# A Study Guide to Binding a DUF4304 Domain

A single tyrosine near the end of the target gathers more of the starting binder around it than any other residue. Two strands' worth of hydrophobic and backbone contact could be built against it, and a strand and two helices of the binder already meet there. The target is a DUF4304 domain-containing protein from Chloroflexota; the binder is a minibinder of 93 residues. All structures and outcomes here come out of a computer model; nothing has been measured.

Target sequence: MKKANFERLIKKTFLSLETKFGFKKIKTEYHSGGVIVCFQNPTTEVILNYEIGEFPWVTIADINNPEIDRTSLDWLLVELGERKTPTTDEVFLPARMDDAQLEVELQKRSAQLLRFGADFLKGDFTLLPKLQKRAEDYLAECKKIADRYTIKS

Starting binder sequence: MIEIIDTDEGRILEIRLVDENGKVLAAQKVSRDFILEEFDLSEEELKEFLGEELPVGLSEILDLLAAGESPDRVLFFAIAKIIKYLKKKKEKR

A model of the two together, with the target as the first chain:
Amino acid sequence: MKKANFERLIKKTFLSLETKFGFKKIKTEYHSGGVIVCFQNPTTEVILNYEIGEFPWVTIADINNPEIDRTSLDWLLVELGERKTPTTDEVFLPARMDDAQLEVELQKRSAQLLRFGADFLKGDFTLLPKLQKRAEDYLAECKKIADRYTIKS
Amino acid sequence: MIEIIDTDEGRILEIRLVDENGKVLAAQKVSRDFILEEFDLSEEELKEFLGEELPVGLSEILDLLAAGESPDRVLFFAIAKIIKYLKKKKEKR
């Protein structure tokens, strides 16, 4: 997708963050394989990470407590029972979205963020430590899986 | 990005996490023979699977690194996803 078309899509798709929750887009950073878009209000940062042809990745951070790592929208959905497994446990093959598929997926992510992430968007991070614990436990499980095949030195 | 190098007479797969400039941030050696045995794969089948697009999203890798995860932990995550991918591919056969 051309940069100008992507910028229009992001502005349209995430307008409600700005109008309903006081967010501003503070950064758009392009790299060779994708783009990072950051939105902030006084309490919350929302980060969209998109690598071309892959699934758009949305994370949420408490900017007033940076000692606590950010979490993904997927971990929030799992905690709330809206998703059985995290996206990281799925295989998205083929993951080559065309522009229309990307638009649909971004709209879905925005709607999920507004509906299920509203507490975070308002600065209520009560659930954040629990979501980080889930993510940490998942990374530990990944290490156990990898260790089975790793040649010890 | 994730690179896989088949080395040492084909007995070892070296899986590397590399940055935009090709600098190796982390590397792990995995037993090719154990993978072939565990998943009941021929060398040709494994080469075919590894020649496809790997199921490790670069967005997710970059997010983990930006969150301060060590390159070694990110690489373990990537290896685990590759193993899960091989399991799913075998099940579909």

That tyrosine is the target's Y149. The binder's V30, F34, I35, F39 and I83 lie against it, S31 pairs with it backbone to backbone, and E38 hydrogen-bonds to it while forming a salt bridge with the target's R148. Elsewhere, binder helix 3 meets the target's E51 and W57, and helix 4 runs along the target's L139, C142 and A146. The starting binder is the first baseline; each design is compared with the baseline of its moment.

## Around the target's Y149

Problem: The first design is K87R. Binder K87, late in helix 4, only grazes the target's Y149. Does the replacement matter?

Solution: The design is level with the baseline, which stays. R87 brushes I145 and Y149 just as lightly. Both side chains are positively charged and sit at the margin, which probably explains the small effect.

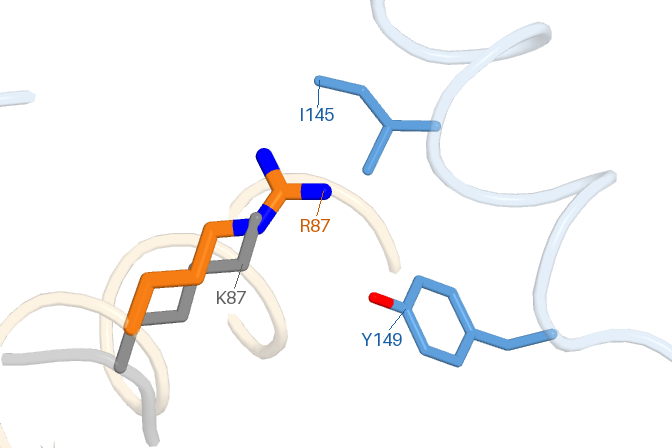
Close-up of K87R, with the old side chain in gray, the new one in orange and the target's I145 and Y149 in blue. Dashes in these pictures mark polar contacts in a single prediction; only those that persist from model to model count as bonds in the text.

Problem: Next comes S31W+F34W+F76I. S31 pairs with Y149 through its backbone and touches I151; F34 lies against R148 and Y149; F76, on helix 4, covers K143 and A146. What do the three do together?

Solution: This design is far inferior by the score, and the baseline stays. The model gives no pose firm enough to read, so new contacts are unknown. The larger tryptophans may crowd the site, but the three replacements can't be separated.

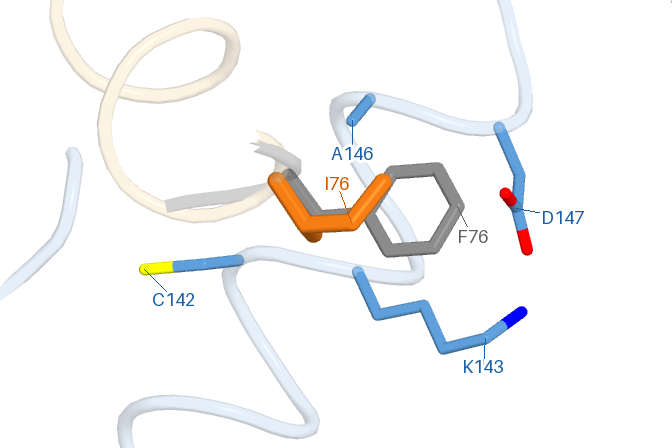
Close-up of F76I, with the target's C142, K143, A146 and D147.

Problem: I83F changes one residue of helix 4. I83 nestles against the target's I145 and Y149. Would an aromatic ring serve as well?

Solution: It is predicted to bind far worse, so the baseline is kept. No trustworthy pose comes with it. Since this replacement stands alone, the drop belongs to it; the bulkier ring may not fit where isoleucine does.

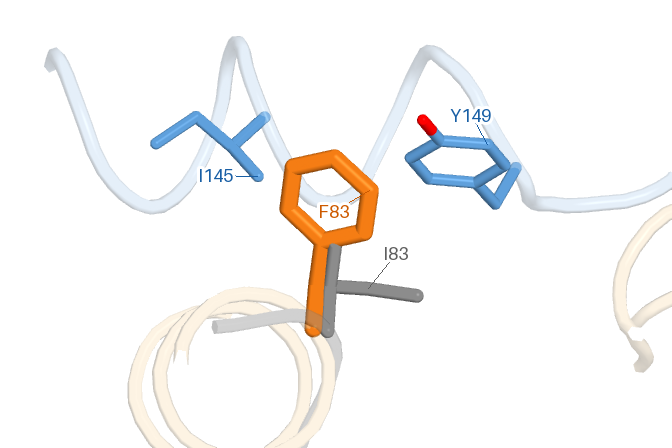
Close-up of I83F, with the target's I145 and Y149.

Problem: I12L is a change on strand 2, where I12 touches the target's I151. Does the branching of the side chain count?

Solution: The prediction puts the two about even, and the baseline remains. L12 still rests on I151. Elsewhere F77 gains T87, while S31 loses I151, E60 loses T88 and K84 loses its salt bridge with D89. The similar size and greasiness of the two side chains probably account for the tie.

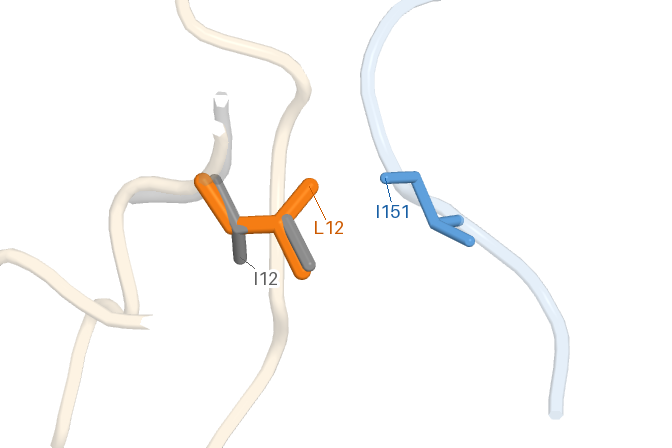
Close-up of I12L, with the target's I151.

## Helix 3, helix 4 and the loops beside them

Problem: S59D+F76R+K88D alters two helices. S59, on helix 3, hydrogen-bonds to the backbone of the target's E51, touches W57, and has a backbone hydrogen bond to E54. F76 covers K143 and A146, and K88 leans on V91. What follows?

Solution: The design comes out far behind in the prediction, leaving the baseline in place. Its pose is too uncertain to interpret. D59 would bring negative charge near the target's E51 and E54, a possible cause, but the other two replacements could be equally responsible.

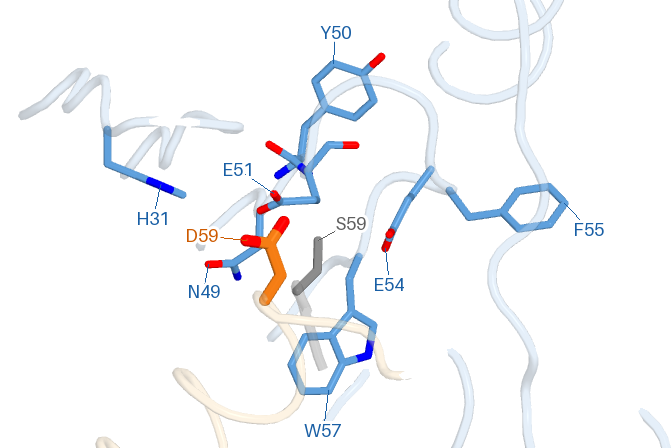
Close-up of S59D, with the target's H31, N49, Y50, E51, E54, F55 and W57.

Problem: E53A+I83L+Y85F combines a loop with helix 4. E53 forms a salt bridge with the target's R96, I83 meets I145 and Y149, and Y85 lies against V91 and L93. Are these milder changes tolerated?

Solution: By the score, the combination is far inferior; the baseline doesn't change. The modelled pose is unreliable. E53A does remove a charge that pairs with R96, yet nothing here shows which replacement does the damage.

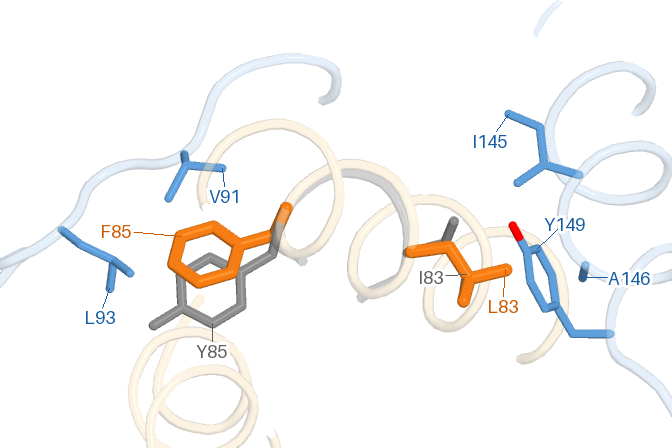
Close-up of I83L and Y85F, the variant laid onto the earlier design's pose, with the target's V91, L93, I145, A146 and Y149.

Problem: E38D+L62R pairs helix 1 with helix 3. E38 binds R148 and Y149 as described above; L62 makes only slight contact with the target's H31, N49 and E51. What does the pair achieve?

Solution: It is predicted to bind better and becomes the baseline. D38 keeps every contact of E38. R62 gains a hydrogen bond to H31 and a salt bridge with E51, while K29 loses its touch on I151. Opposite charges meeting at E51 probably help, though the two replacements aren't tested apart.

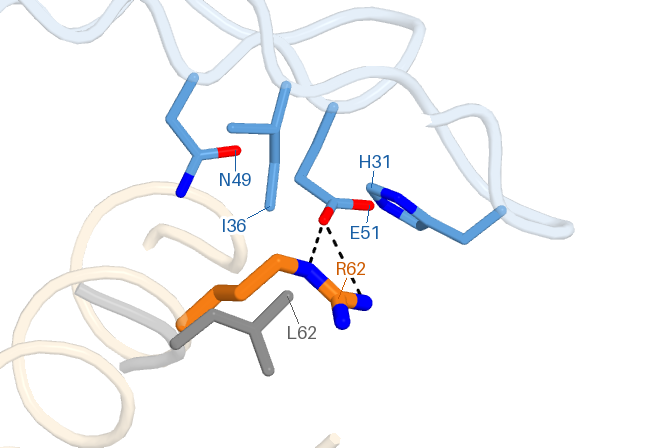
Close-up of L62R, with the target's H31, I36, N49 and E51.

Problem: P55Y falls in the loop before helix 3, where P55 grazes the target's V91. Can a large aromatic side chain reach for more?

Solution: The design falls far behind in the prediction, and the baseline holds. No dependable pose shows where Y55 goes. As the only replacement, it carries the loss; its extra size may not suit this loop.

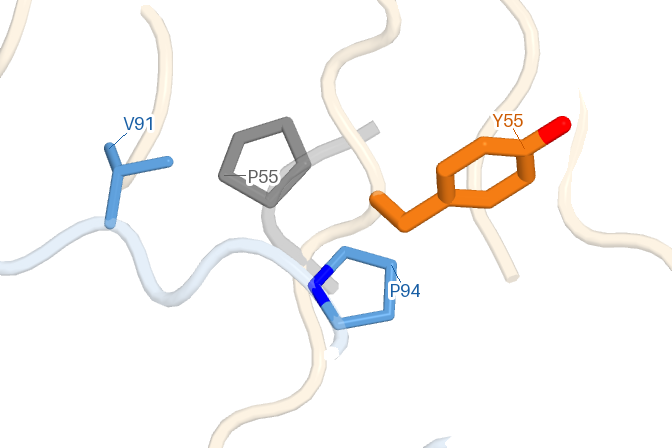
Close-up of P55Y, with the target's V91 and P94.

## Strand 3 and the face of helix 4

Problem: K29Y+S31Y+A80I enlarges three residues. K29 and S31 pair with the backbones of the target's I151 and Y149, S31 also touches I151, and A80 sits on helix 4 against C142 and I145. Is there room?

Solution: Predicted binding is far worse, and the baseline stays. The pose can't be trusted. Added bulk is one possible reason, but the blame can't be divided among the three.

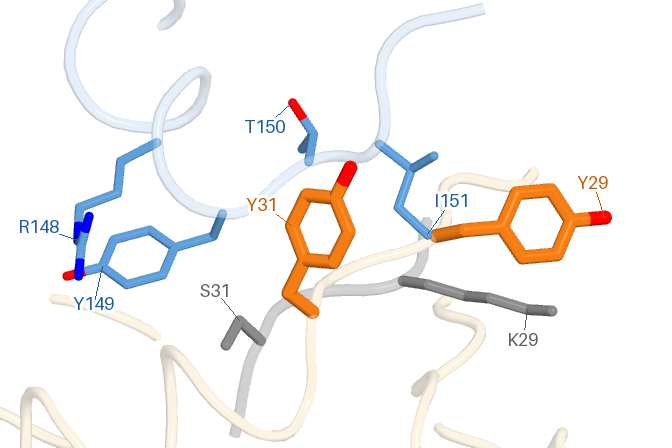
Close-up of S31Y and K29Y, with the target's R148, Y149, T150 and I151.

Problem: E53D+R73V+I83G has one loop change and two on helix 4. E53 now has only a faint contact with the target's A95; R73 forms a salt bridge with E136 and touches L139; I83 keeps its place by I145 and Y149. What happens?

Solution: This one is far inferior by the score, so the baseline is retained. Again, the model settles on no clear pose. V73 can't pair with E136 as a charged arginine does, which may contribute, but the three replacements remain tangled.

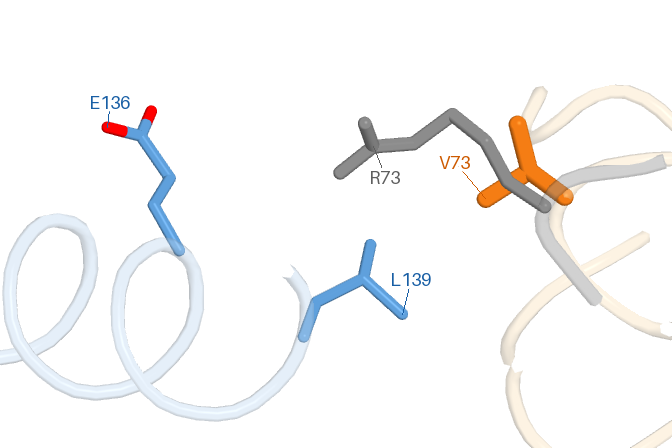
Close-up of R73V, with the target's E136 and L139.

## Helix 3 beside the target's E51 and W57

Problem: R62K tests the newer arginine, which hydrogen-bonds to the target's H31 and forms a salt bridge with E51. Will lysine do?

Solution: Neither side chain pulls ahead, and the baseline keeps R62. K62 holds the salt bridge with E51 but loses H31. The shared positive charge probably matters more than the contact with H31.

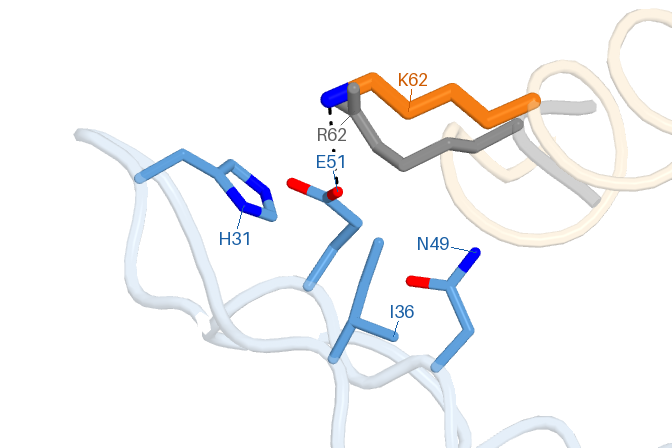
Close-up of R62K, with the target's H31, I36, N49 and E51.

Problem: S59A removes a hydroxyl. S59 hydrogen-bonds to the backbone of E51 and to E54, touches N49 and W57, and has backbone hydrogen bonds to N49 and E54. Is the hydroxyl needed?

Solution: The alanine design comes out ahead in the prediction and becomes the baseline. A59 keeps the backbone hydrogen bonds and the contact with N49 and W57. Elsewhere E20 gains S32, F77 gains C142 and K81 gains a hydrogen bond to T88; D63 loses a hydrogen bond to R70, and E69 moves out of contact with D69 and L139. A small nonpolar side chain may simply suit the spot by W57 better.

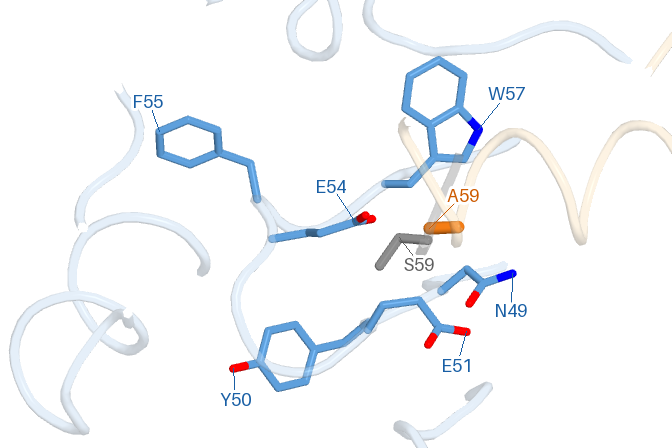
Close-up of S59A, with the target's N49, Y50, E51, E54, F55 and W57.

## The outer strand, the connecting loops and helix 1

Problem: Q28N+E69K+F76A spans three regions. Q28, on strand 3, grazes the target's T150; E69, in a loop, sits near the like-charged E136; F76 covers K143 and A146. Do they combine well?

Solution: The trio is superior by the score and becomes the baseline. N28 now rests on T150, K69 forms salt bridges with D69 and E136 and touches L139, and A76 keeps only K143. D63 loses T59, and R73 loses L139. Turning repulsion into attraction at position 69 is a likely help, though no design isolates it.

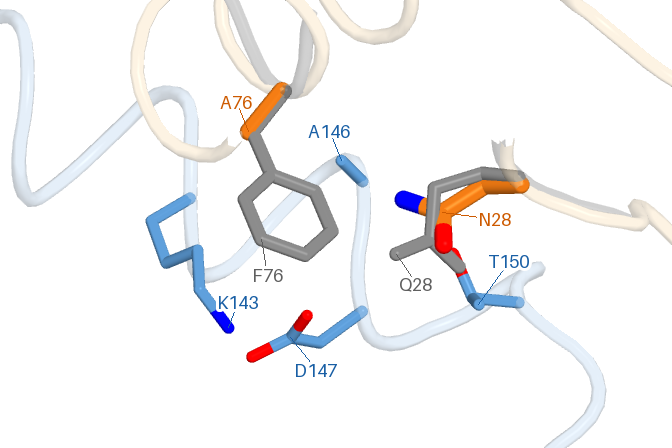
Close-up of F76A and Q28N, with the target's K143, A146, D147 and T150.

Problem: A67P lies in helix 3, where A67 makes faint contact with the target's D69 and R70. Is such a peripheral residue free to change?

Solution: It is predicted to bind far worse; the baseline stands. P67 has no lasting contact with the target, E20 loses S32, and K69 loses E136 and L139. Proline fits poorly within helices, so the harm may come through the binder's own shape.

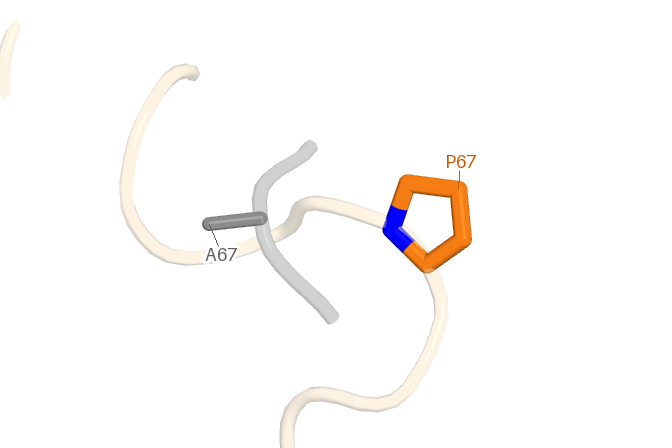
Close-up of A67P, the old binder laid onto the new pose, with no target residue close enough to be drawn.

Problem: F39K+G57R joins helix 1 to the loop before helix 3. F39 lies against Y149, and G57 only skims E54 and T88. Does the pair pay off?

Solution: It comes out behind in the prediction, and the baseline is unchanged. R57 gains plenty: hydrogen bonds to the backbone of F55 and P56, a salt bridge with D74, and contact with F55, W57, T87 and F92. F77 also gains C142, and K87 a hydrogen bond to Y149. But K39 has no steady contact, S31 loses its backbone pairing with Y149, and D38 loses both R148 and its hydrogen bond to Y149. Losing the aromatic side chain beside Y149 may outweigh the gains, though the pair isn't separated.

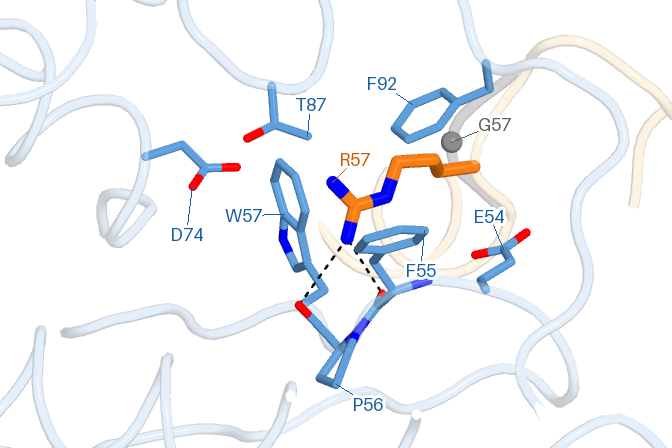
Close-up of G57R, with the target's E54, F55, P56, W57, D74, T87 and F92.

## The whole interface

The overall best is the last baseline, carrying E38D, L62R, S59A, Q28N, E69K and F76A. It is predicted to bind far better than the starting binder, with a confidently modelled interface.

Final binder sequence: MIEIIDTDEGRILEIRLVDENGKVLAANKVSRDFILEDFDLSEEELKEFLGEELPVGLAEIRDLLAAGKSPDRVLAFAIAKIIKYLKKKKEKR

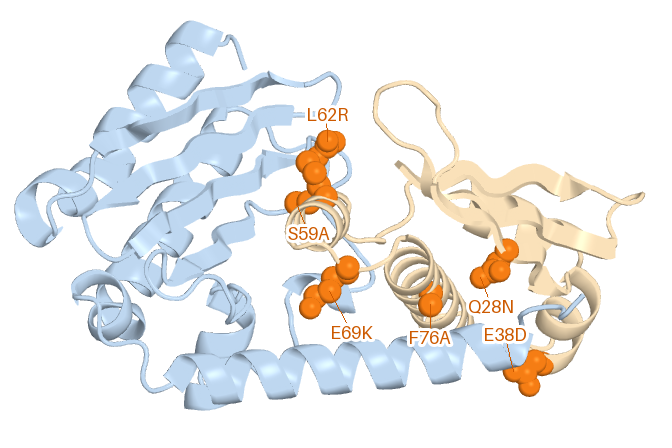
The whole final complex, target pale blue and binder pale orange, with the side chains that differ from the start as orange spheres.

## What this target wants from a binder

The predictions favor a greasy cluster around the target's Y149: V30, F34, I35, F39 and I83, with S31 pairing through its backbone and an acid at position 38 facing R148. Isoleucine is the safest choice at 83, since phenylalanine alone fares far worse; leucine and glycine fail only in company. Position 12 accepts isoleucine or leucine, and position 87 lysine or arginine.

Helix 3 favors a small, nonpolar alanine at 59, close to W57, and a positive charge at 62, facing E51. Arginine and lysine score alike there, while the gain over leucine arrives together with E38D. Lysine at 69 suits the acidic D69 and E136, but its benefit is bundled with Q28N and F76A. R73 also faces E136, and K81 and K84 face D89.

The predictions advise against tyrosine at 55 and proline at 67, each clearly harmful alone. Large side chains at 29, 31 and 80 and the loss of F39 are suspects, not proven causes, because they appear only in combinations. Whether any of these binders works in reality remains unknown.